# Side-chain replacements in an antibody Fv modelled against an acyl carrier protein

The starting design was an antibody Fv positioned over the two ends of its target, the acyl carrier protein of an Actinomycetes bacterium.

Target sequence: MNGHKAAGDAVRALVLDEVLRIAPDIEPSALDDTADLRRTADLDSLDFQTLIEAIAARTGVVVPEGDYQQVRSLQGMTDYISSRMG

Starting design: VH: QVQLVQSGAEVKKPGSSVKVSCKASGGTFRNLNFSWVRQAPGQGLEWMGGIYLTIGFTNYAQKFQGRVTITADESTSTAYMELSSLRSEDTAVYYCARIEFPIGILAFWGQGTLVTVSS VL: DIVMTQSPDSLAVSLGERATINCKSSQSLYNSGTGKNKLAWYQQKPGQPPKLLIYWASTRASGVPDRFSGSGSGTDFTLTISSLQAEDVAVYYCQQNYDFTYTFGQGTKVEIK

The two are predicted to dock like this:
């Protein structure tokens, strides 16, 4: 059984949900998973920190500021979180 | 710290089902993520499956797929494991263990629930 | 499912001597996202639930004596007890936590010779 792929899809849905809470006018089907979320969702640095903190509250996975380079996109965030949940 | 308290021992007939509960208390983080592990008398540990309530994901060991159902209730901080179509070889101690992130380890274990399957 | 195989099944070691337990997985446990091998070791004494000793192949859990060490990567892992004490008589299990599953090796019983 390959639970990693199914779990990754569930994590992506969680991350997207939190992005939409901060930026509700984004069309989910138009998102490029590899594009920088700050730019495509027009998030300032406080918005991005809010996103990180919201994900940590739900998943228990804290993203330290030194790792922000790894989590700039939806795909990067999904990979980062799911590898630390599994 | 975190404490996991399981329901009491059960005696079951072949062909029936059992549902074991595991209530979590203590700790500072409220996400409910659990594994279920059993141990037959004199035998090793056998992972049955787990639930990641945080992301709505449940995973089962292939051996138990179709016979085991793992659920959780966030409002009561309680996980459940139901095993159906019981056989004598299902006689075992059933443990719950909390999955601890970000490492993904089983650091906190319940006391175990003896399930005896006999005619 | 990832299969975990331990060797030996049982081991008798004199007090103060080294005990070595091997564990092999059916696939690599290396997670490139974290740079960690998703392998843990547990100790279980009769009538008790298992106790975590080692995680990420080589990191000791809090409160675990430094005579316990883990090594290895990929598919091959080792638990070493550098100087066996009487209280170390137990069954030891390796366990993978790669890919959202948590399978165990069959266990290795360690006894005093």
């Amino acid at each position: 059984m390959n639970g990693h792929k199914a779990a990754g899809d569930a994590v992506r849905a969680l991350v997207l949900d939190e992005v939409l809470r901060i930026a509700p006018d984004i069309e989910p089907s138009a998102l490029d998973d590899t594009a920088d979320l700050r730019r495509t969702a027009d998030l300032d640095s406080l918005d991005f920190q809010t996103l990180i903190e919201a994900i940590a509250a739900r998943t228990g996975v804290v993203v330290p500021e030194g790792d922000y380079q790894q989590v700039r996109s939806l795909q990067g965030m999904t990979d980062y979180i799911s590898s630390r949940m599994g | 710290q975190v404490q996991l308290v399981q329901s009491g021992a059960e005696v079951k007939k072949p062909g029936s089902s059992v549902k074991v509960s595991c209530k979590a208390s203590g700790g500072t983080f409220r996400n409910l993520n659990f594994s279920w592990v059993r141990q037959a008398p004199g035998q090793g540990l056998e992972w049955m499956g787990g639930i990641y309530l945080t992301i709505g994901f449940t995973n089962y060991a292939q051996k138990f797929q179709g016979r085991v159902t793992i659920t959780a209730d966030e409002s009561t901080s309680t996980a459940y494991m139901e095993l159906s179509s019981l056989r004598s070889e299902d006689t075992a101690v059933y443990y719950c263990a909390r999955i601890e992130f970000p490492i993904g380890i089983l650091a906190f274990w319940g006391q175990g629930t003896l399930v005896t399957v006999s005619s | 499912d990832i299969v975990m195989t331990q060797s030996p099944d049982s081991l008798a070691v004199s007090l103060g001597e080294r005990a070595t337990i091997n564990c092999k997985s059916s696939q690599s446990l290396y997670n490139s996202g974290t740079g960690k091998n998703k392998l843990a070791w547990y100790q279980q004494k009769p009538g008790q639930p298992p106790k975590l000793l080692i995680y990420w192949a080589s990191t000791r859990a809090s409160g675990v004596p430094d005579r316990f060490s883990g090594s290895g990567s990929g598919t091959d892992f080792t638990l070493t007890i550098s100087s066996l004490q009487a209280e170390d008589v137990a069954v030891y299990y390796c366990q993978q936590n790669y890919d959202f599953t948590y399978t165990f090796g069959q266990g290795t019983k360690v006894e005093i010779k």

Residues were numbered sequentially along each chain. In CDR-H2, heavy-chain Ile55 and Phe57 lay against the target's first helix, while heavy-chain Thr54, Ile55 and Phe101 and light-chain Phe100 gathered around target Met85 in the last helix. Heavy-chain Pro102 and light-chain Thr34 and Lys38 met the neighbouring Ser83–Arg84 stretch of the target. All structures and outcomes described here were computed predictions, and none was measured in the laboratory.

## 1. Light-chain p.Phe100Asp

The first step put aspartate in place of a CDR-L3 phenylalanine that rested on target Ala7, Met85 and Gly86. The variant scored far below the starting design, which remained the working design. No reliable pose emerged, probably because a short, charged side chain could not cover this largely nonpolar patch.

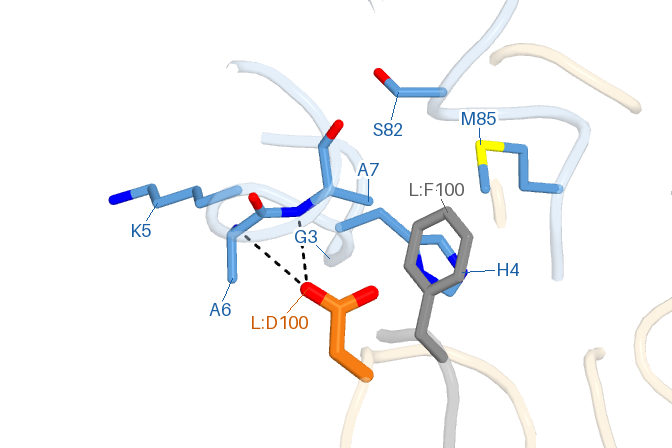
Light-chain p.Phe100Asp is shown near target Ala7 and Met85, with the old side chain gray, the new one orange and target residues blue. These views use one predicted model apiece and draw its polar contacts as dashes; the text counts only contacts that most of the models share.

## 2. Light-chain p.Gly33Ser

Serine replaced a CDR-L1 glycine that grazed target Ser83 and Arg84. Predicted binding was essentially unchanged, and glycine was retained. The serine hydrogen-bonded to target Ser83, a bond that may merely have substituted for one with water.

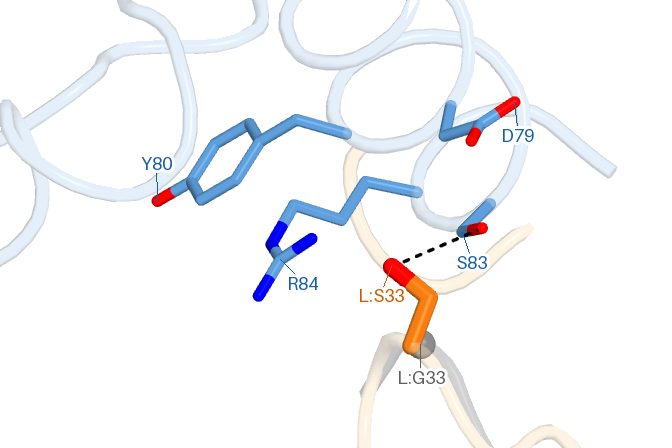
Light-chain p.Gly33Ser is shown beside target Ser83 and Arg84.

## 3. Heavy-chain p.Tyr52Asp

This CDR-H2 tyrosine, in marginal contact with target Met85, became aspartate. The variant greatly underperformed the working design in silico and was discarded. It could not be placed with confidence, suggesting that a charge beside the methionine was costly even where direct contact had been slight.

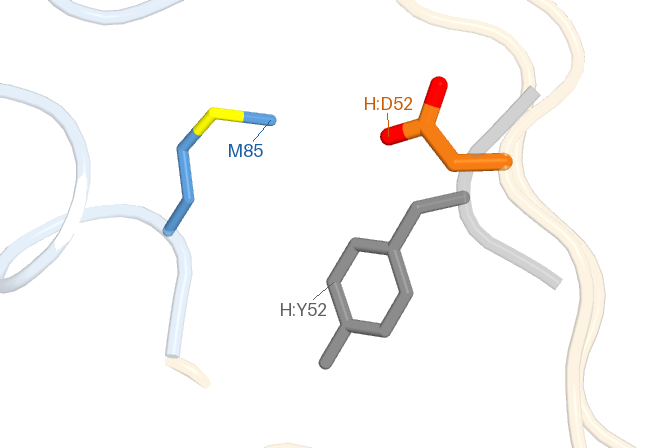
Heavy-chain p.Tyr52Asp is superimposed on the earlier pose beside target Met85.

## 4. Heavy-chain p.Ile55Ser and light-chain p.Tyr98Phe

Heavy-chain Ile55 had nestled against target Ala10, Val11 and Met85, whereas light-chain Tyr98 in CDR-L3 only brushed target Gly86. With both replaced, predicted binding was much weaker, and neither replacement was kept. No dependable pose was obtained. Trading the isoleucine's hydrophobic bulk for a small polar group was a plausible cause, although the two effects were not separated.

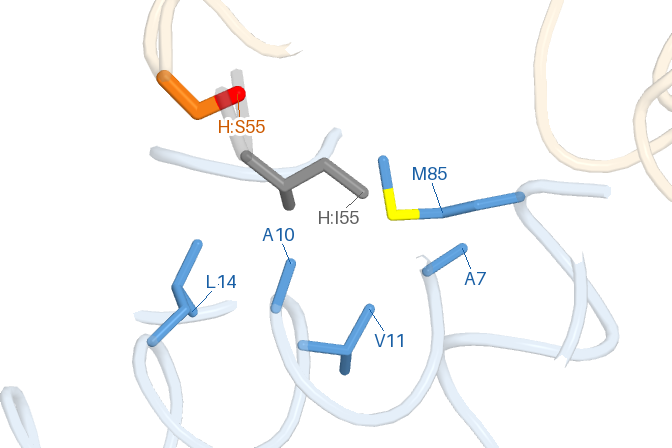
Heavy-chain p.Ile55Ser is overlaid on the earlier pose near target Ala10, Val11 and Met85.

## 5. Heavy-chain p.Tyr52Ile and p.Phe57Tyr

Both replacements fell in CDR-H2, where Tyr52 skimmed target Met85 and Phe57 covered target Gly3, Ala6 and Ala7. The pair scored about level with the working design and was not adopted. The isoleucine still skimmed the methionine, and the new tyrosine kept the alanine contacts while hydrogen-bonding to the backbone of target Gly3. Together with step 3, this suggested that heavy-chain position 52 needed hydrophobic character more than a ring.

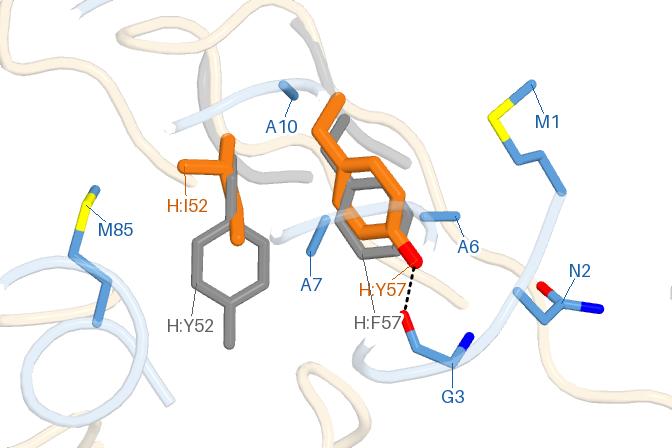
Heavy-chain p.Tyr52Ile and p.Phe57Tyr are shown with target Gly3, Ala6, Ala7 and Met85.

## 6. Heavy-chain p.Ile55Glu and light-chain p.Asn97Ala

Glutamate replaced the isoleucine lying on target Ala10, Val11 and Met85, and alanine replaced a CDR-L3 asparagine that scarcely reached target Gly86. The variant scored far below the working design and was dropped. Its placement was uncertain. As in step 4, a polar group in a hydrophobic site was the likely difficulty, though the light-chain replacement may have contributed.

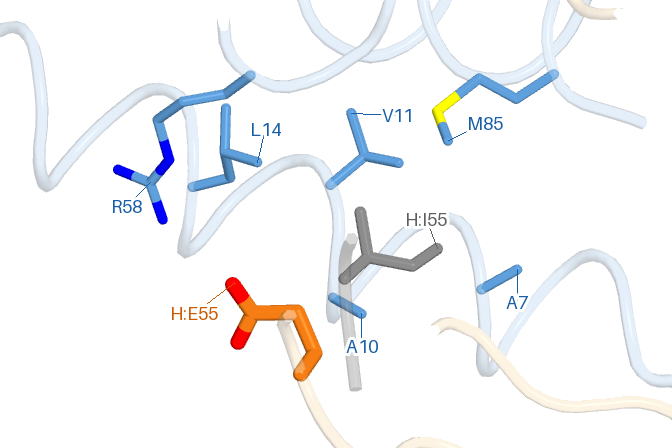
Heavy-chain p.Ile55Glu is superimposed on the earlier pose among target Ala10, Val11, Leu14 and Met85.

## 7. Light-chain p.Asn31Ser

This step shortened a CDR-L1 asparagine in glancing contact with target Ser83. The variant performed comparably in silico, so the working design stood. Serine made similarly faint contact, consistent with a peripheral position that accepted either small polar residue.

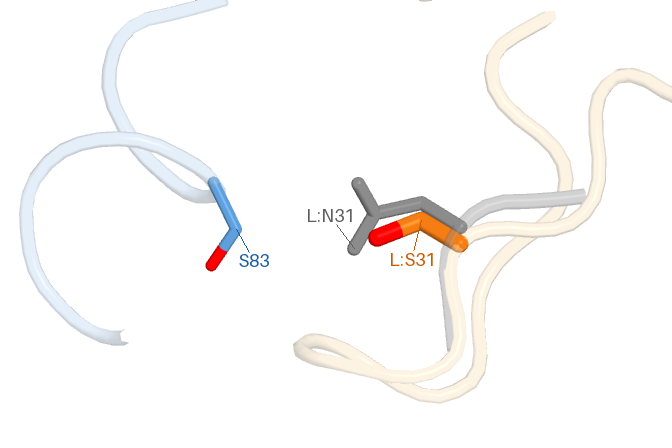
Light-chain p.Asn31Ser is shown next to target Ser83.

## 8. Light-chain p.Asp99Glu and p.Phe100Arg

In CDR-L3, Asp99 had leaned on target His4, and Phe100 on target Ala7, Met85 and Gly86. Predicted binding was far weaker after the double replacement, which was set aside. No trustworthy pose resulted. The acidic exchange was conservative, so the likelier cause, in keeping with step 1, was a charge replacing the ring.

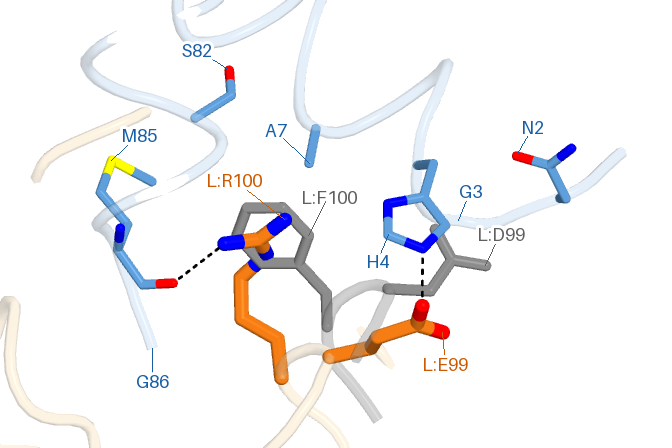
Light-chain p.Asp99Glu and p.Phe100Arg are shown with target His4, Ala7, Met85 and Gly86.

## 9. Light-chain p.Phe100Trp

The phenylalanine against target Ala7, Met85 and Gly86 was next changed to tryptophan. This variant scored above the working design and took its place. Tryptophan preserved those contacts, reached target His4 and Ser82, and formed a backbone-to-backbone hydrogen bond with target Gly86. Heavy-chain Phe57 also shifted its contact from target Gly3 to His4. The larger ring probably bridged the target's two ends more fully without introducing a charge.

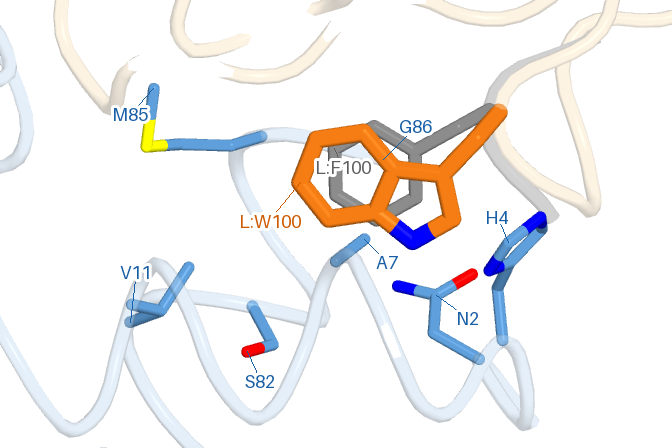
Light-chain p.Phe100Trp is shown among target His4, Ala7, Ser82, Met85 and Gly86.

## 10. Light-chain p.Lys38Asn

Asparagine replaced the CDR-L1 lysine that hydrogen-bonded to the backbone of target Ser83. Predicted binding held steady, and lysine was kept. The asparagine made no lasting target contact, but light-chain Asn31 now bonded to the same residue's backbone, perhaps compensating.

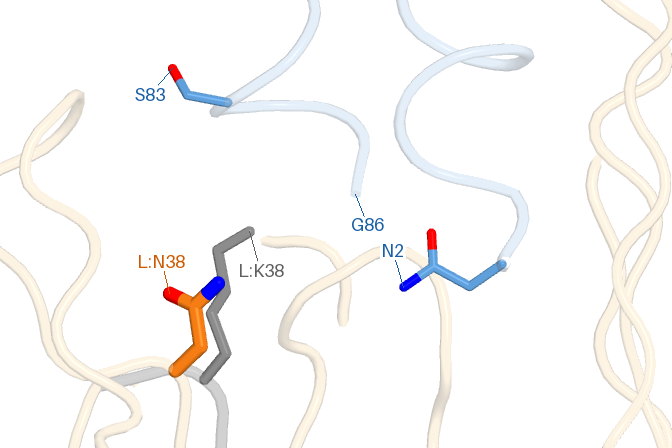
Light-chain p.Lys38Asn is shown with target Asn2, Ser83 and Gly86.

## 11. Heavy-chain p.Pro102Leu and light-chain p.Tyr98Phe

In the working design, the CDR-H3 proline lightly touched target Gly60, Val61 and Arg84, while the tyrosine lay against target Met1 and hydrogen-bonded to its backbone. The pair underperformed by a wide margin in silico and was rejected.

Leucine settled on target Gly60 and Val61, and phenylalanine exchanged the Met1 contacts for a backbone hydrogen bond to target His4. Light-chain Asn31 gained a bond to target Ser83, but heavy-chain Thr54 and Phe57 and light-chain Thr34 lost contact with target Thr59, His4 and Ser83, respectively. Removing either the proline's rigidity or the tyrosine's hydroxyl could have unsettled the interface.

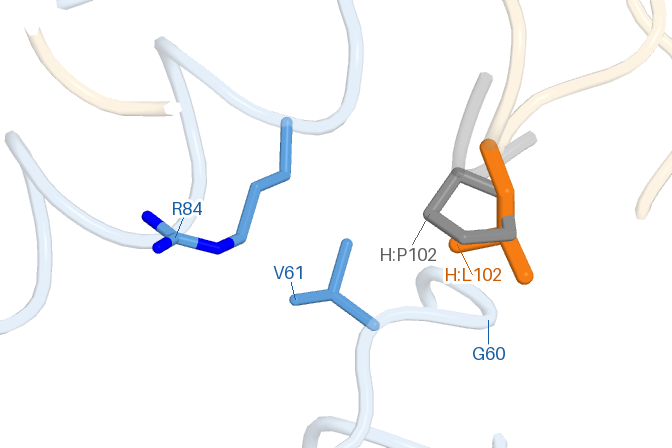
Heavy-chain p.Pro102Leu is shown near target Gly60, Val61 and Arg84.

## 12. Heavy-chain p.Phe101Ile

A CDR-H3 phenylalanine resting on target Met85 became isoleucine. Predicted binding was stronger, and the replacement joined the working design. Isoleucine contacted target Gly60 as well as Met85, while heavy-chain Tyr52 and Pro102 closed onto target Met85 and Arg84, respectively. The smaller, branched side chain may have let the surrounding loops sit closer.

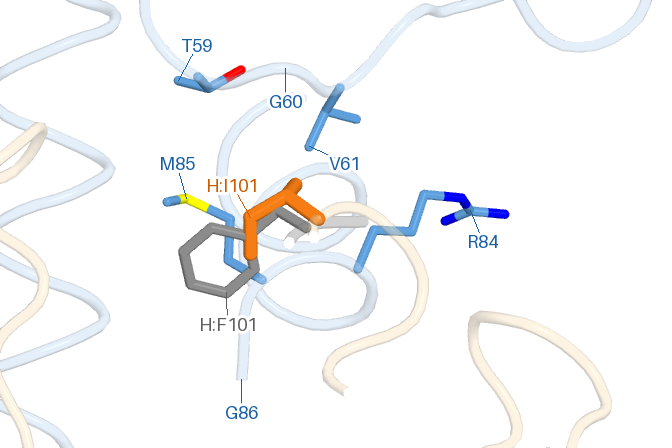
Heavy-chain p.Phe101Ile is shown with target Gly60, Arg84 and Met85.

## 13. Heavy-chain p.Phe29Leu

Leucine replaced a CDR-H1 phenylalanine that lay against target Gly60. The variant scored on a par with the working design and was not carried forward. Leucine had no persistent target contact, implying that the ring's contact had contributed little.

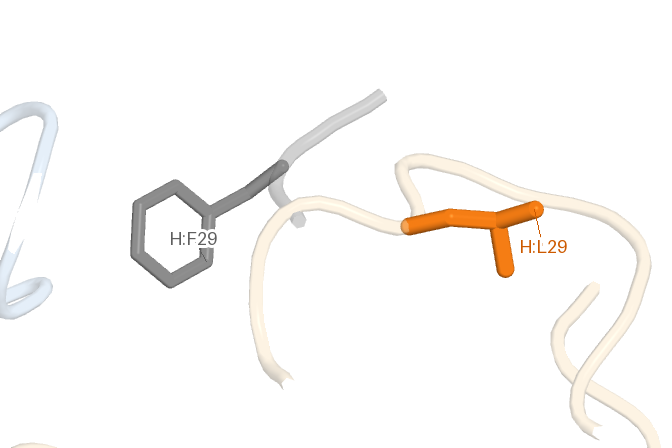
Heavy-chain p.Phe29Leu is shown with the earlier binder overlaid on the new pose and no target residue near enough to draw.

## 14. Light-chain p.Gly33Asn

This CDR-L1 glycine, whose backbone by now hydrogen-bonded to target Arg84, was changed to asparagine. Performance in silico was about the same, and glycine stayed. Asparagine rested on target Ser83 and hydrogen-bonded to Arg84. As with serine, polar contacts here apparently offered little net benefit.

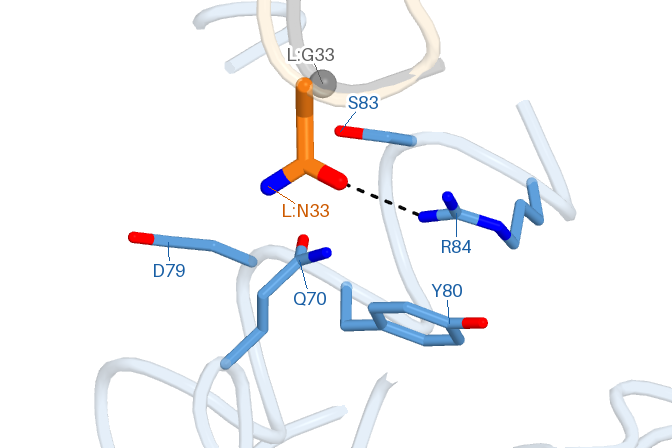
Light-chain p.Gly33Asn is shown near target Tyr80, Ser83 and Arg84.

## 15. Heavy-chain p.Gly104Asn and light-chain p.Tyr98His

The CDR-H3 glycine had no stable target contact, and the tyrosine at this stage only grazed target Met1 and Gly86. Replacing both left predicted binding much as before, and neither change was retained. Asparagine met target Met85 and Gly86, histidine brushed Gly86, and light-chain Asp99 gained a backbone-to-backbone hydrogen bond with that terminal residue. The contacts did not explain the lack of gain.

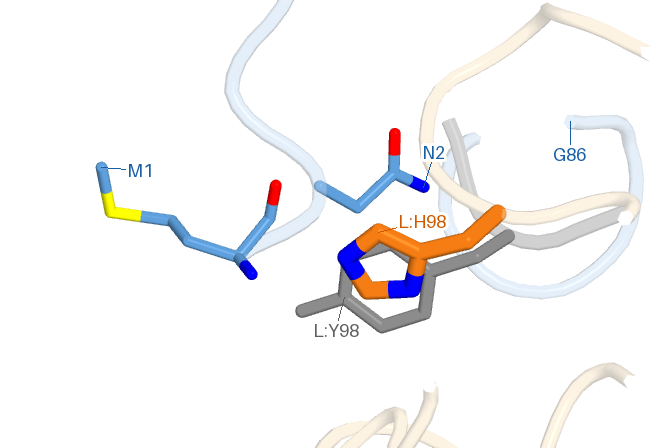
Light-chain p.Tyr98His is shown beside target Met1, Asn2 and Gly86.

## 16. Heavy-chain p.Asn33Ala and light-chain p.Tyr102His

The CDR-H1 asparagine and the CDR-L3 tyrosine each made only faint contact with target Met85. The double replacement outperformed the working design in silico and was adopted. Neither new residue touched the target consistently, but heavy-chain Thr54 gained contact with target Arg58, and heavy-chain Ile55 with target Leu14. Smaller side chains may have allowed CDR-H2 to settle more deeply, although neither replacement could be credited alone.

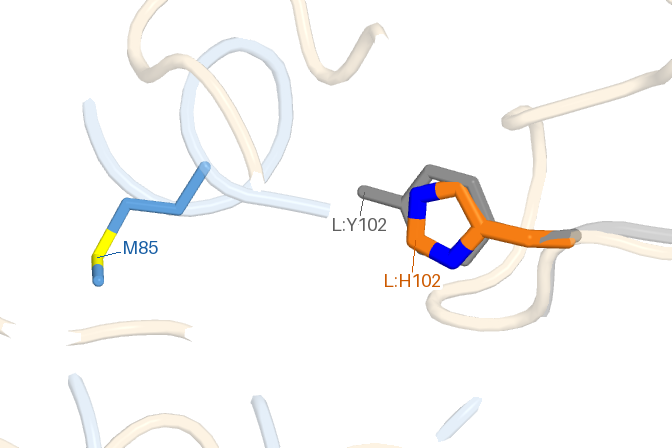
Light-chain p.Tyr102His is shown near target Met85.

## The resulting design and the target's preferences

The best design overall came from step 16 and scored far above the start, with a confidently predicted interface. It combined heavy-chain p.Asn33Ala and p.Phe101Ile with light-chain p.Phe100Trp and p.Tyr102His.

Final design: VH: QVQLVQSGAEVKKPGSSVKVSCKASGGTFRNLAFSWVRQAPGQGLEWMGGIYLTIGFTNYAQKFQGRVTITADESTSTAYMELSSLRSEDTAVYYCARIEIPIGILAFWGQGTLVTVSS VL: DIVMTQSPDSLAVSLGERATINCKSSQSLYNSGTGKNKLAWYQQKPGQPPKLLIYWASTRASGVPDRFSGSGSGTDFTLTISSLQAEDVAVYYCQQNYDWTHTFGQGTKVEIK

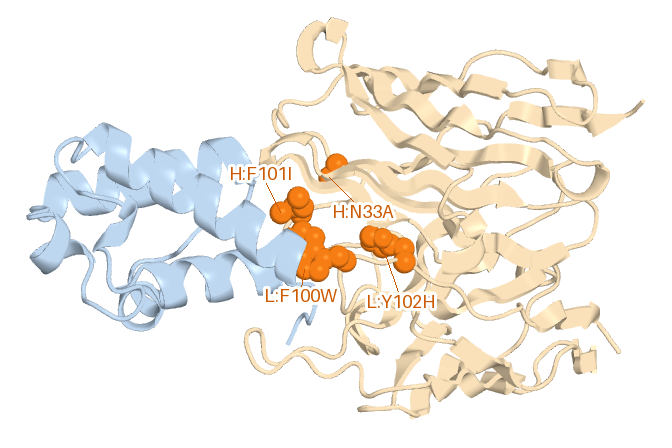
The final complex is shown with the target pale blue, the binder pale orange and the side chains that differ from the start as orange spheres.

The predictions favored a close, hydrophobic enclosure of target Met85 and the adjoining face of the first helix. Light-chain position 100 did best with a large aromatic residue, its tryptophan ultimately also reaching target Val11 and hydrogen-bonding to target Asn2. Heavy-chain position 101 preferred compact isoleucine to phenylalanine. Heavy-chain positions 52 and 55 appeared to need hydrophobic bulk, although the latter was changed only in pairs, and an aromatic ring at heavy-chain position 57 covered target Ala6 and Ala7. Smaller residues at heavy-chain position 33 and light-chain position 102 were favored jointly.

Polar replacements in CDR-L1, facing target Ser83 and Arg84, made little predicted difference even when they added hydrogen bonds. The predictions disfavored combining heavy-chain p.Pro102Leu with light-chain p.Tyr98Phe and, most consistently, placing charged or small polar side chains at the hydrophobic core positions around target Met85.